Target, a fungal phosphoglycolate phosphatase: MASAQFVIFDFDGTLFDTHRAISHSIKLTFDSLLPNSAPSKAEIQKLIGSGWGLKDVLKSLHPFPDSFDQDEWTSTYRRIYNDEGQALVSPFKGAKKLLKTLHARNIPIAIVSNKGVAAVETALKNNDIDDIIPKDLIIGDNTPGATRKPDPESYFDVLVPALSARGFPKDIDISKVLVVGDTEADLQFASNIGGARSVWCRGTYRQGVVVIIKL

Starting minibinder: VDRDDLLEAMNKMVGTINGLLNNDDFKDDDGNFDIDEILDDMEDFSKEQFDDDDLVDEVMDLFREEFKDIKGDKDDFEEIKYKMILLIIELL

Co-folded model of the target and the binder:
Amino acid sequence: MASAQFVIFDFDGTLFDTHRAISHSIKLTFDSLLPNSAPSKAEIQKLIGSGWGLKDVLKSLHPFPDSFDQDEWTSTYRRIYNDEGQALVSPFKGAKKLLKTLHARNIPIAIVSNKGVAAVETALKNNDIDDIIPKDLIIGDNTPGATRKPDPESYFDVLVPALSARGFPKDIDISKVLVVGDTEADLQFASNIGGARSVWCRGTYRQGVVVIIKL
Amino acid sequence: VDRDDLLEAMNKMVGTINGLLNNDDFKDDDGNFDIDEILDDMEDFSKEQFDDDDLVDEVMDLFREEFKDIKGDKDDFEEIKYKMILLIIELL
């Protein structure tokens, strides 16, 4: 019988390569709303992975911040992401196999993402792995009760109750929980939920030394 | 070696692969990465980062036993990252 362990994954940059989709969608948003003012690829890349919310990223790239309409810009971006960006979303090589292996071993998989749930579910469905992660274990920015990582309420108020409803033991041994992510927010989230182990799957290369960001 | 310390070191060292894969300096003349060279570089960087060479040696023994005779592009080595994560999950 599998132990009472489970794994919490981030989505962007951890399971799925979404960098090109985000960059492309930002560029097309500028092409639509402010032609000839699209930021460079380098400017966009600098802000991807920053931990900033979508509106703050778009405003930072906007050449005229006093005229920035956040509702128009975020809704335009989200439409373009759904229409154009999803075709550029693919799992990292090996991520899909890892998820399938955990599923076959009856190790519960959860996703806790700062991304919208619909975008996560669409990417999973497009890659034929939507069946291995139950919808109530996919937590995004619009899930009732969810909070933005590193705040732990998505774990305590949403994920733990969903696991309990599925027959998972009420007294979760935090030493059996692994958080897999690619940002400081993911590492801090693991600490904030009671000291779960974390894997940071993206190093920052600097002056010939890989830097592991401290918690 | 304490099991908790081993898991903590493994968790931190998995990120090293991604840093190495994003730098052309670690490619051979054919533009490929070689597992033996990647693991050697991982060991060197980890011993610079951690004050416990014996702990790094223990992690490297596990990785060298698991990963052999692999040469390929960035995507092939991204796959190794997820295999390292599976190894961590198996030790929990």

All structures and effects described here come from a structural model, so they are plausible predictions that no measurement has checked.

## Mutant 1

The binder's first helix takes Lys12→Val/Thr16→Trp/Gly19→Leu. Lys12 rests on target Ile212, Thr16 lies against target Val210, and Gly19 grazes target Tyr205. Predicted affinity is about unchanged, and the starting design remains the incumbent. None of the new side chains keeps a steady contact. The binder shifts, and its Val14 meets target Val211, so fresh packing may offset what is lost.

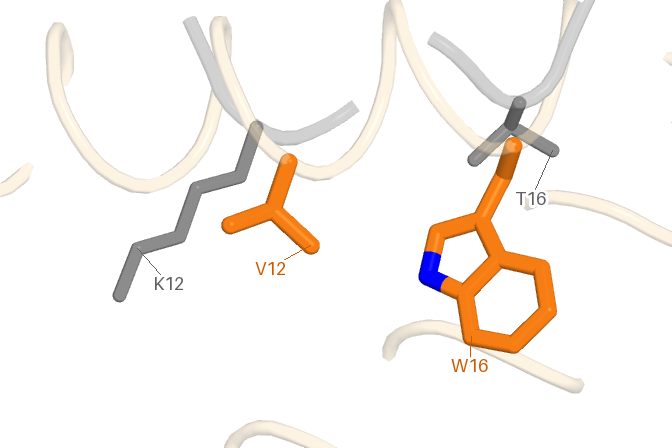
Lys12→Val/Thr16→Trp with the old binder overlaid on the new pose, old side chains in gray and new in orange; target residues, blue in close-ups, are too distant to appear here. Only one of the repeated predictions is pictured each time, with dashes for its possible hydrogen bonds; the text follows the consensus of the predictions, so the two can differ.

## Mutant 2

Asn18→His/Leu20→Lys changes first-helix residues that lie against target Arg202 and just reach target Val210, respectively. The pair is computed to be unfavorable. His18 hydrogen-bonds to the backbone of target Val209 and Val210, while Lys20 finds no partner. In the shifted pose, binder Lys81 stops packing on target Cys201, and the new bonds apparently do not repay the rearrangement.

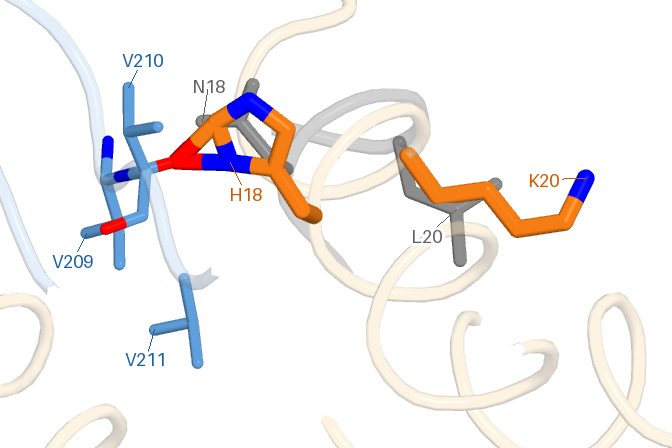
Asn18→His/Leu20→Lys near target Val209, Val210 and Val211, with the old binder overlaid on the new pose.

## Mutant 3

Glu79→Asp/Glu90→Pro alters the binder's fourth helix. Glu79 lies on target Lys93 and Gly94, with a backbone-to-backbone hydrogen bond to Lys93, and Glu90 forms a salt bridge with target Arg105. Predicted affinity falls. Both replacements make only glancing contact, and binder Ile88 leaves target Leu178. Proline removes the charge and lacks the backbone NH a helix needs, making it a plausible cause, though the shorter Asp79 may contribute.

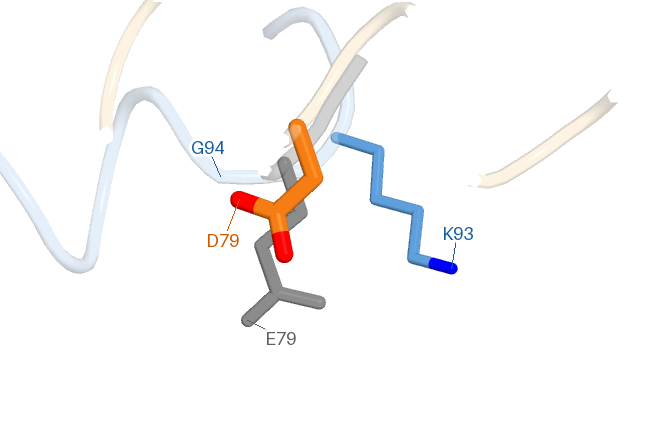
Glu79→Asp beside target Lys93 and Gly94.

## Mutant 4

In Gly19→Asn/Gln49→Asp, both old residues are marginal: Gly19 brushes target Tyr205, and Gln49, in the second helix, brushes target Val210. The change is computed to be roughly neutral. Neither replacement engages the target. Binder Asp4 loses its salt bridge to target Arg197 as the pose moves, which suggests that this bridge is dispensable or easily compensated.

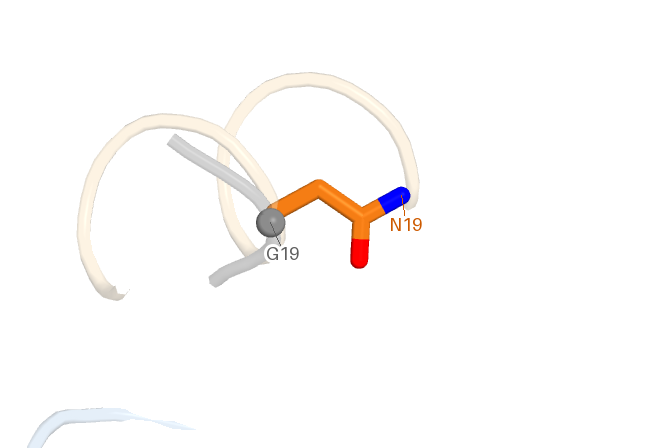
Gly19→Asn with the old binder overlaid on the new pose and no target residue near enough to draw.

## Mutant 5

Met13→Trp/Asn18→Trp/Glu79→Ala replaces a methionine with no stable target contact, the asparagine against target Arg202, and the glutamate on target Lys93 and Gly94. Predicted affinity drops. Trp13 stays clear of the target, Trp18 packs on target Val209 and bonds to its backbone, and Ala79 keeps the backbone bond to Lys93. Binder Leu92 loses its hydrogen bond to target Lys176. The tryptophans may be hard to accommodate, but no single mutation can be blamed.

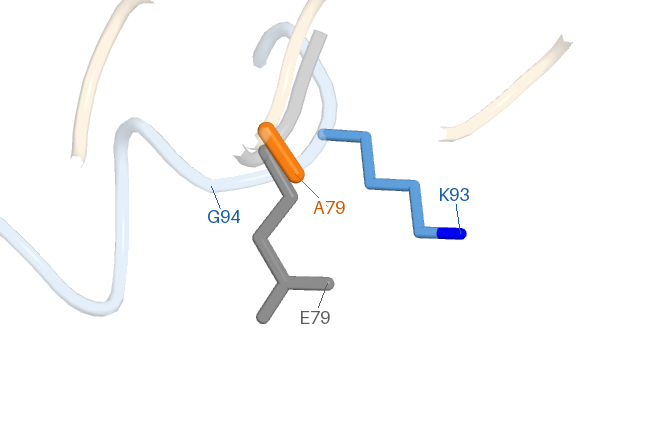
Glu79→Ala next to target Lys93 and Gly94.

## Mutant 6

Leu7→Gln/Asn18→Gln/Glu79→Gln puts glutamine at positions that touch target Arg197, Arg202, and Lys93 with Gly94, respectively. Predicted affinity holds about level. Gln7 hydrogen-bonds to Arg197, Gln18 lies on target Val210 and Val211 and bonds to the latter's backbone, and Gln79 still packs on Lys93. Glutamine offers both a nonpolar stem and a polar tip, which may let it trade old contacts for comparable ones.

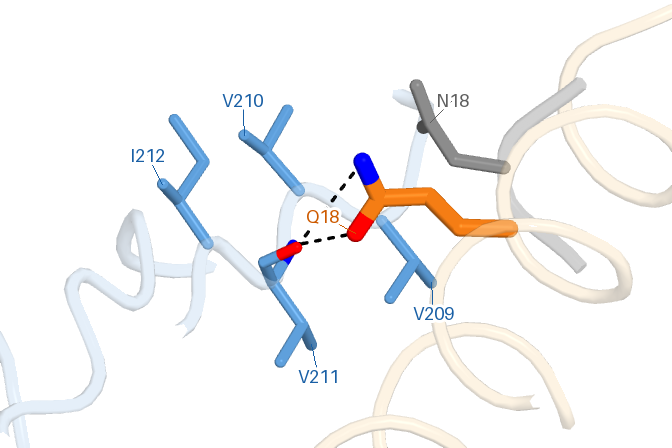
Asn18→Gln beside target Val209 through Ile212, with the old binder overlaid on the new pose.

## Mutant 7

Next is Gly15→Phe/Leu86→Ala/Leu92→Tyr. Gly15 skims target Trp200, Cys201 and Gly203. Leu86, in the fourth helix, sits against Leu98 and Thr101 of a target helix, and the terminal Leu92 makes a hydrogen bond from its backbone to target Lys176. This combination is computed to be unfavorable. Phe15 has no lasting contact, Ala86 scarcely reaches Leu98, and Tyr92 trades the Lys176 bond for packing on target Arg197 and Leu215. Lost hydrophobic bulk at position 86 is one likely cost.

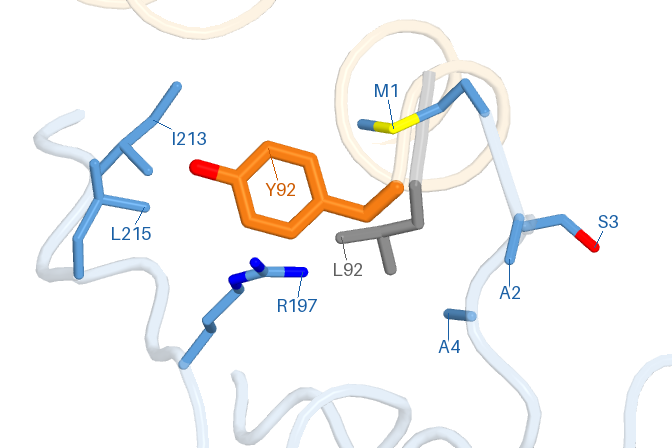
Leu92→Tyr among target Met1 through Ala4, Arg197, Ile213 and Leu215.

## Mutant 8

Leu7→Asp/Asn11→Tyr/Gly19→Phe runs along the first helix. Leu7 leans on target Arg197, Asn11 contacts target Ser198 and Val199 and bonds to the Ser198 backbone, and Gly19 is at the edge of target Tyr205. Predicted affinity declines. Asp7 forms no salt bridge with the arginine, Phe19 finds no steady partner, and Tyr11 settles on target Ile213. Giving up the leucine's packing and the asparagine's hydrogen bond probably outweighs that gain.

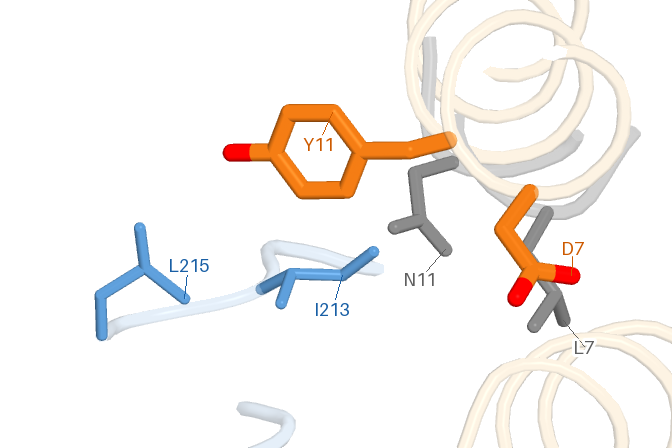
Asn11→Tyr/Leu7→Asp near target Ile213 and Leu215, with the old binder overlaid on the new pose.

## Mutant 9

Asn18→Phe/Lys81→Arg changes the residue against target Arg202 and a fourth-helix lysine that packs on target Cys201 and bonds to its backbone. There is little change in predicted affinity, so neither mutation is kept. Phe18 covers target Gly208 and Val210. Arg81 stays on Cys201 but bonds to the backbone of target Thr204, so one long, basic hydrogen-bond donor seems able to stand in for another.

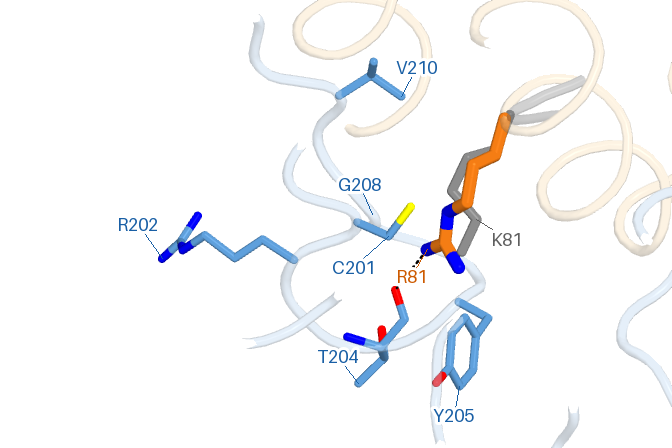
Lys81→Arg among target Cys201, Arg202, Thr204, Tyr205, Gly208 and Val210.

## Mutant 10

The mutations are Asp4→Glu/Asn23→Asp/Tyr82→Met. Asp4 pairs with target Arg197, and the loop residue Asn23 packs on and hydrogen-bonds to target Tyr205. Tyr82, in the fourth helix, nestles among target Phe92, Lys93, Gly94, Ala95 and Leu98 and bonds to the backbone of target Thr14. The set is computed to be about neutral. Glu4 keeps the salt bridge, while Asp23 lets go of Tyr205. Met82 loses the Thr14 bond but preserves most of the packing, suggesting that filling this pocket matters more than the hydroxyl.

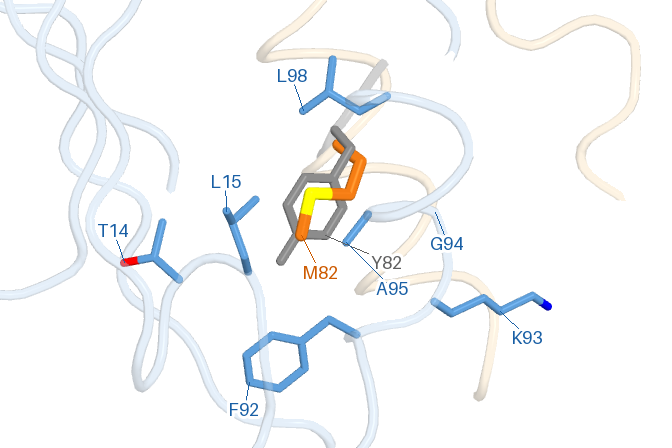
Tyr82→Met with target Thr14, Leu15, Phe92 through Ala95, and Leu98.

## Mutant 11

Asn11→Tyr/Asn18→Asp replaces the asparagine on target Ser198 and Val199 and the one on target Arg202. Predicted affinity falls, leaving the starting design as incumbent. Tyr11 spreads over target Leu178, Arg197 and Val199 but gives up the bond to the Ser198 backbone. Asp18 touches Arg202 without forming a salt bridge. Both Tyr11 mutants fare worse, so the ring may suit this position poorly, although it is never tested alone.

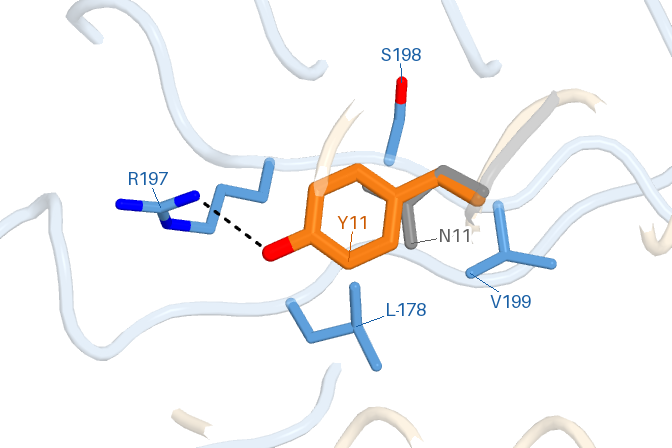
Asn11→Tyr against target Leu178, Arg197, Ser198 and Val199.

## Mutant 12

Asn18→Phe/Phe77→Lys changes the first-helix residue against target Arg202 and a fourth-helix phenylalanine with no steady target contact. Predicted affinity rises, and this mutant becomes the incumbent. Phe18 packs on target Val209 and Val211, and Lys77 also reaches Val209. In the new pose, binder Val14 meets Val211, and binder Asn22 lies on target Gly208 and bonds to the Val209 backbone, while binder Asp4 and Leu7 leave target Arg197.

Covering these valines with nonpolar atoms is a likely source of the gain. Phe18 brings no gain alongside Arg81 in mutant 9, however, so the credit goes to the pair.

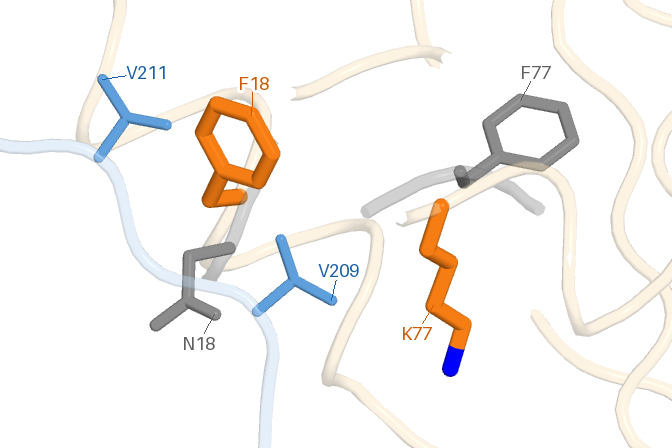
Asn18→Phe/Phe77→Lys at target Val209 and Val211, with the old binder overlaid on the new pose.

## Mutant 13

The new incumbent receives Phe18→Trp/Glu79→Asn/Ile89→Phe. Phe18 covers target Val209 and Val211, and Glu79 now has a salt bridge to target Lys93 as well as the backbone bond. Ile89, late in the fourth helix, sits among target Val7, Leu102 and Leu178. Predicted affinity falls sharply. Trp18 moves off Val211 toward target Gly208, and Asn79 loses the salt bridge. Phe89 additionally touches target Gln5 and Ile107, but the ring may be crowding a pocket that suits isoleucine.

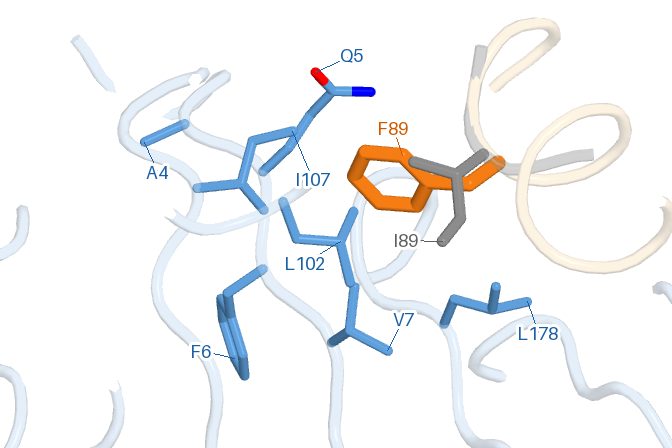
Ile89→Phe among target Ala4 through Val7, Leu102, Ile107 and Leu178.

## Mutant 14

In Leu7→Ile/Glu8→Lys/Tyr82→Leu, Leu7 rests on target Leu215, Glu8 just reaches it, and Tyr82 occupies the pocket between target Phe92 and Leu98, bonded to target Thr14. The result is computed to be strongly unfavorable. Ile7 stays on Leu215 and Lys8 has no stable contact. Leu82 touches the same residues as the tolerated Met82, so the lost Thr14 bond is not a sufficient explanation. Branched leucine may fit less well, since neighboring binder Ile85 slips off target Leu98 and Val199, but the other mutations could share the blame.

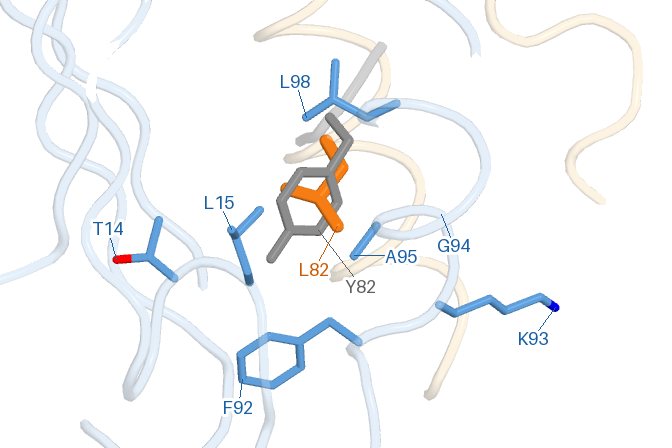
Tyr82→Leu with target Thr14, Leu15, Phe92 through Ala95, and Leu98.

## Mutant 15

Asn22→Met/Glu79→Val replaces the first-helix asparagine that lies on target Gly208 and bonds to the Val209 backbone, along with the glutamate paired with target Lys93. Predicted affinity is essentially the same. Met22 and Val79 pack on Val209 and Lys93 without the former polar bonds, and binder Asp4 regains target Arg197. Those bonds therefore look replaceable.

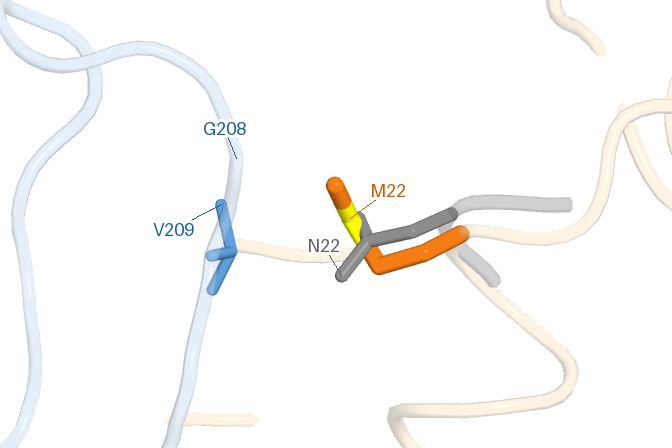
Asn22→Met beside target Gly208 and Val209.

## Mutant 16

Arg3→Thr/Ile85→Tyr/Ile89→Tyr changes an arginine with no steady target contact and two fourth-helix isoleucines. Ile85 packs against target Leu98, Val180 and Val199, and Ile89 against target Val7, Leu102 and Leu178. Predicted affinity drops steeply, and the model cannot place the binder with confidence. No new contacts can be trusted, but large rings with polar hydroxyls are probably a poor match for this aliphatic surface.

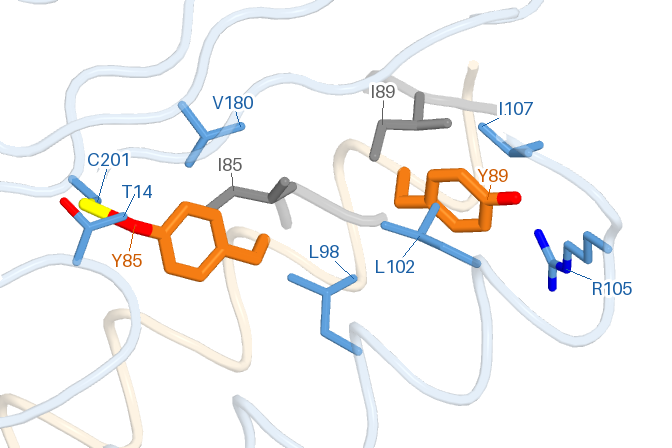
Ile89→Tyr/Ile85→Tyr drawn with target Thr14, Leu98, Leu102, Arg105, Ile107, Val180 and Cys201.

## Mutant 17

Asp75→Tyr/Glu79→Tyr/Ile88→Trp lies entirely in the fourth helix. Asp75 grazes target Lys93, Glu79 pairs with it, and Ile88 rests on target Val199 and Ile213. The trio is computed to be highly unfavorable. Tyr75 makes no lasting contact, Tyr79 exchanges its bonds to Lys93 for one to target Lys97, and Trp88 keeps the isoleucine's partners. The contacts alone do not explain so large a loss. Crowding at position 88 and the removal of acids near target lysines are both possible causes.

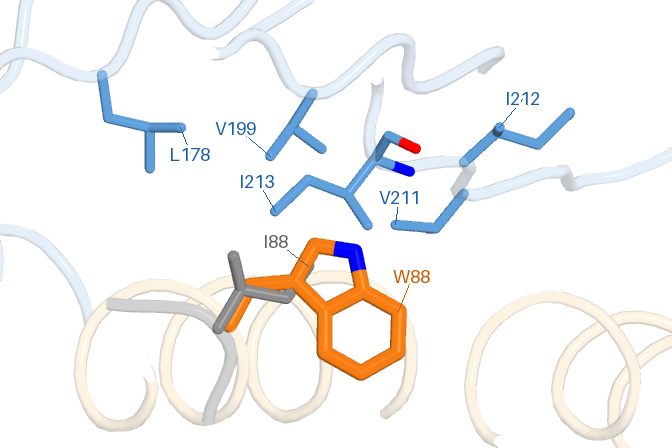
Ile88→Trp among target Leu178, Val199 and Val211 through Ile213.

## Mutant 18

In Arg3→Asn/Asn11→Lys/Leu92→Met, Arg3 has no steady target contact, Asn11 lies on target Ile213, and the terminal Leu92 packs on target Leu178 and Arg197. Predicted affinity rises, and all three mutations are kept. Asn3 stays off the target, while Lys11 spans Ile213 and target Leu215. Met92 keeps the leucine's partners, adds target Lys176 and Val177, and restores the backbone bond to Lys176. Binder Asp4 again pairs with Arg197. Long, flexible side chains probably follow this surface better, though the individual contributions cannot be separated.

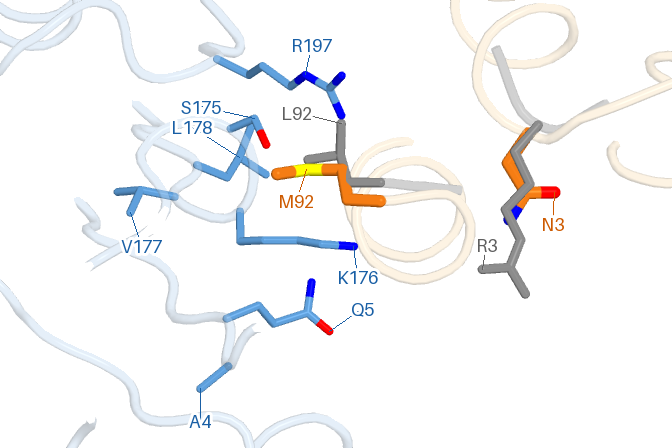
Leu92→Met/Arg3→Asn with target Ala4, Gln5, Ser175 through Leu178, and Arg197.

## What the target wants

Mutant 18 is the best design overall, carrying Arg3→Asn/Asn11→Lys/Asn18→Phe/Phe77→Lys/Leu92→Met, and its interface is predicted with confidence.

Final sequence: VDNDDLLEAMKKMVGTIFGLLNNDDFKDDDGNFDIDEILDDMEDFSKEQFDDDDLVDEVMDLFREEFKDIKGDKDDKEEIKYKMILLIIELM

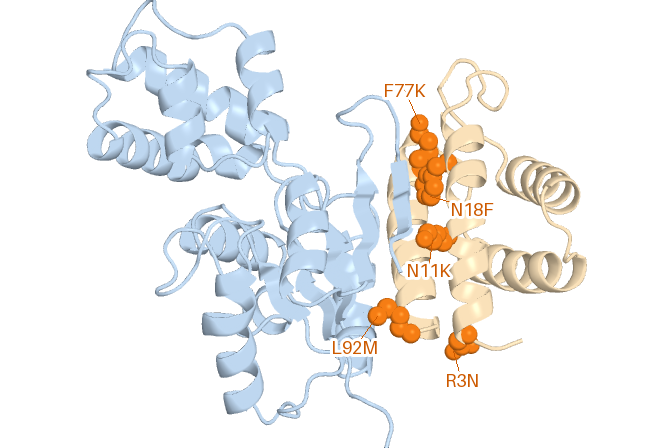
The whole final complex, with the target in pale blue, the binder in pale orange and side chains that differ from the start as orange spheres.

The predictions favor a hydrophobic face on the binder's fourth helix, with aliphatic residues at 85, 86, 88 and 89 against target Val7, Leu98, Leu102, Leu178, Val180 and Val199. Binder position 82 needs to fill the pocket beside target Phe92, as tyrosine does and methionine apparently can. At the binder's terminus, flexible Met92 suits target Lys176 through Leu178.

On the first helix, the favored arrangement lays Leu7, the stem of Lys11, Val14 and Phe18 along target Leu215, Ile213, Val211 and Val209, with Lys77 joining from the fourth helix. Around the rim, binder Asp4, Asp76 and Glu90 pair with target Arg197, Lys93 and Arg105. The Asp4 bridge comes and goes, and binder position 79 tolerates glutamine or valine.

The predictions argue against aromatic rings at binder positions 85, 88 and 89, which appear only in mutants with large losses. They also disfavor mutants containing Tyr11, Trp18, Leu82, Ala86 or Pro90. Each of these comes with other mutations, so the warnings are inferences, but they suggest that matching the shape of this hydrophobic surface counts for more than adding bulk.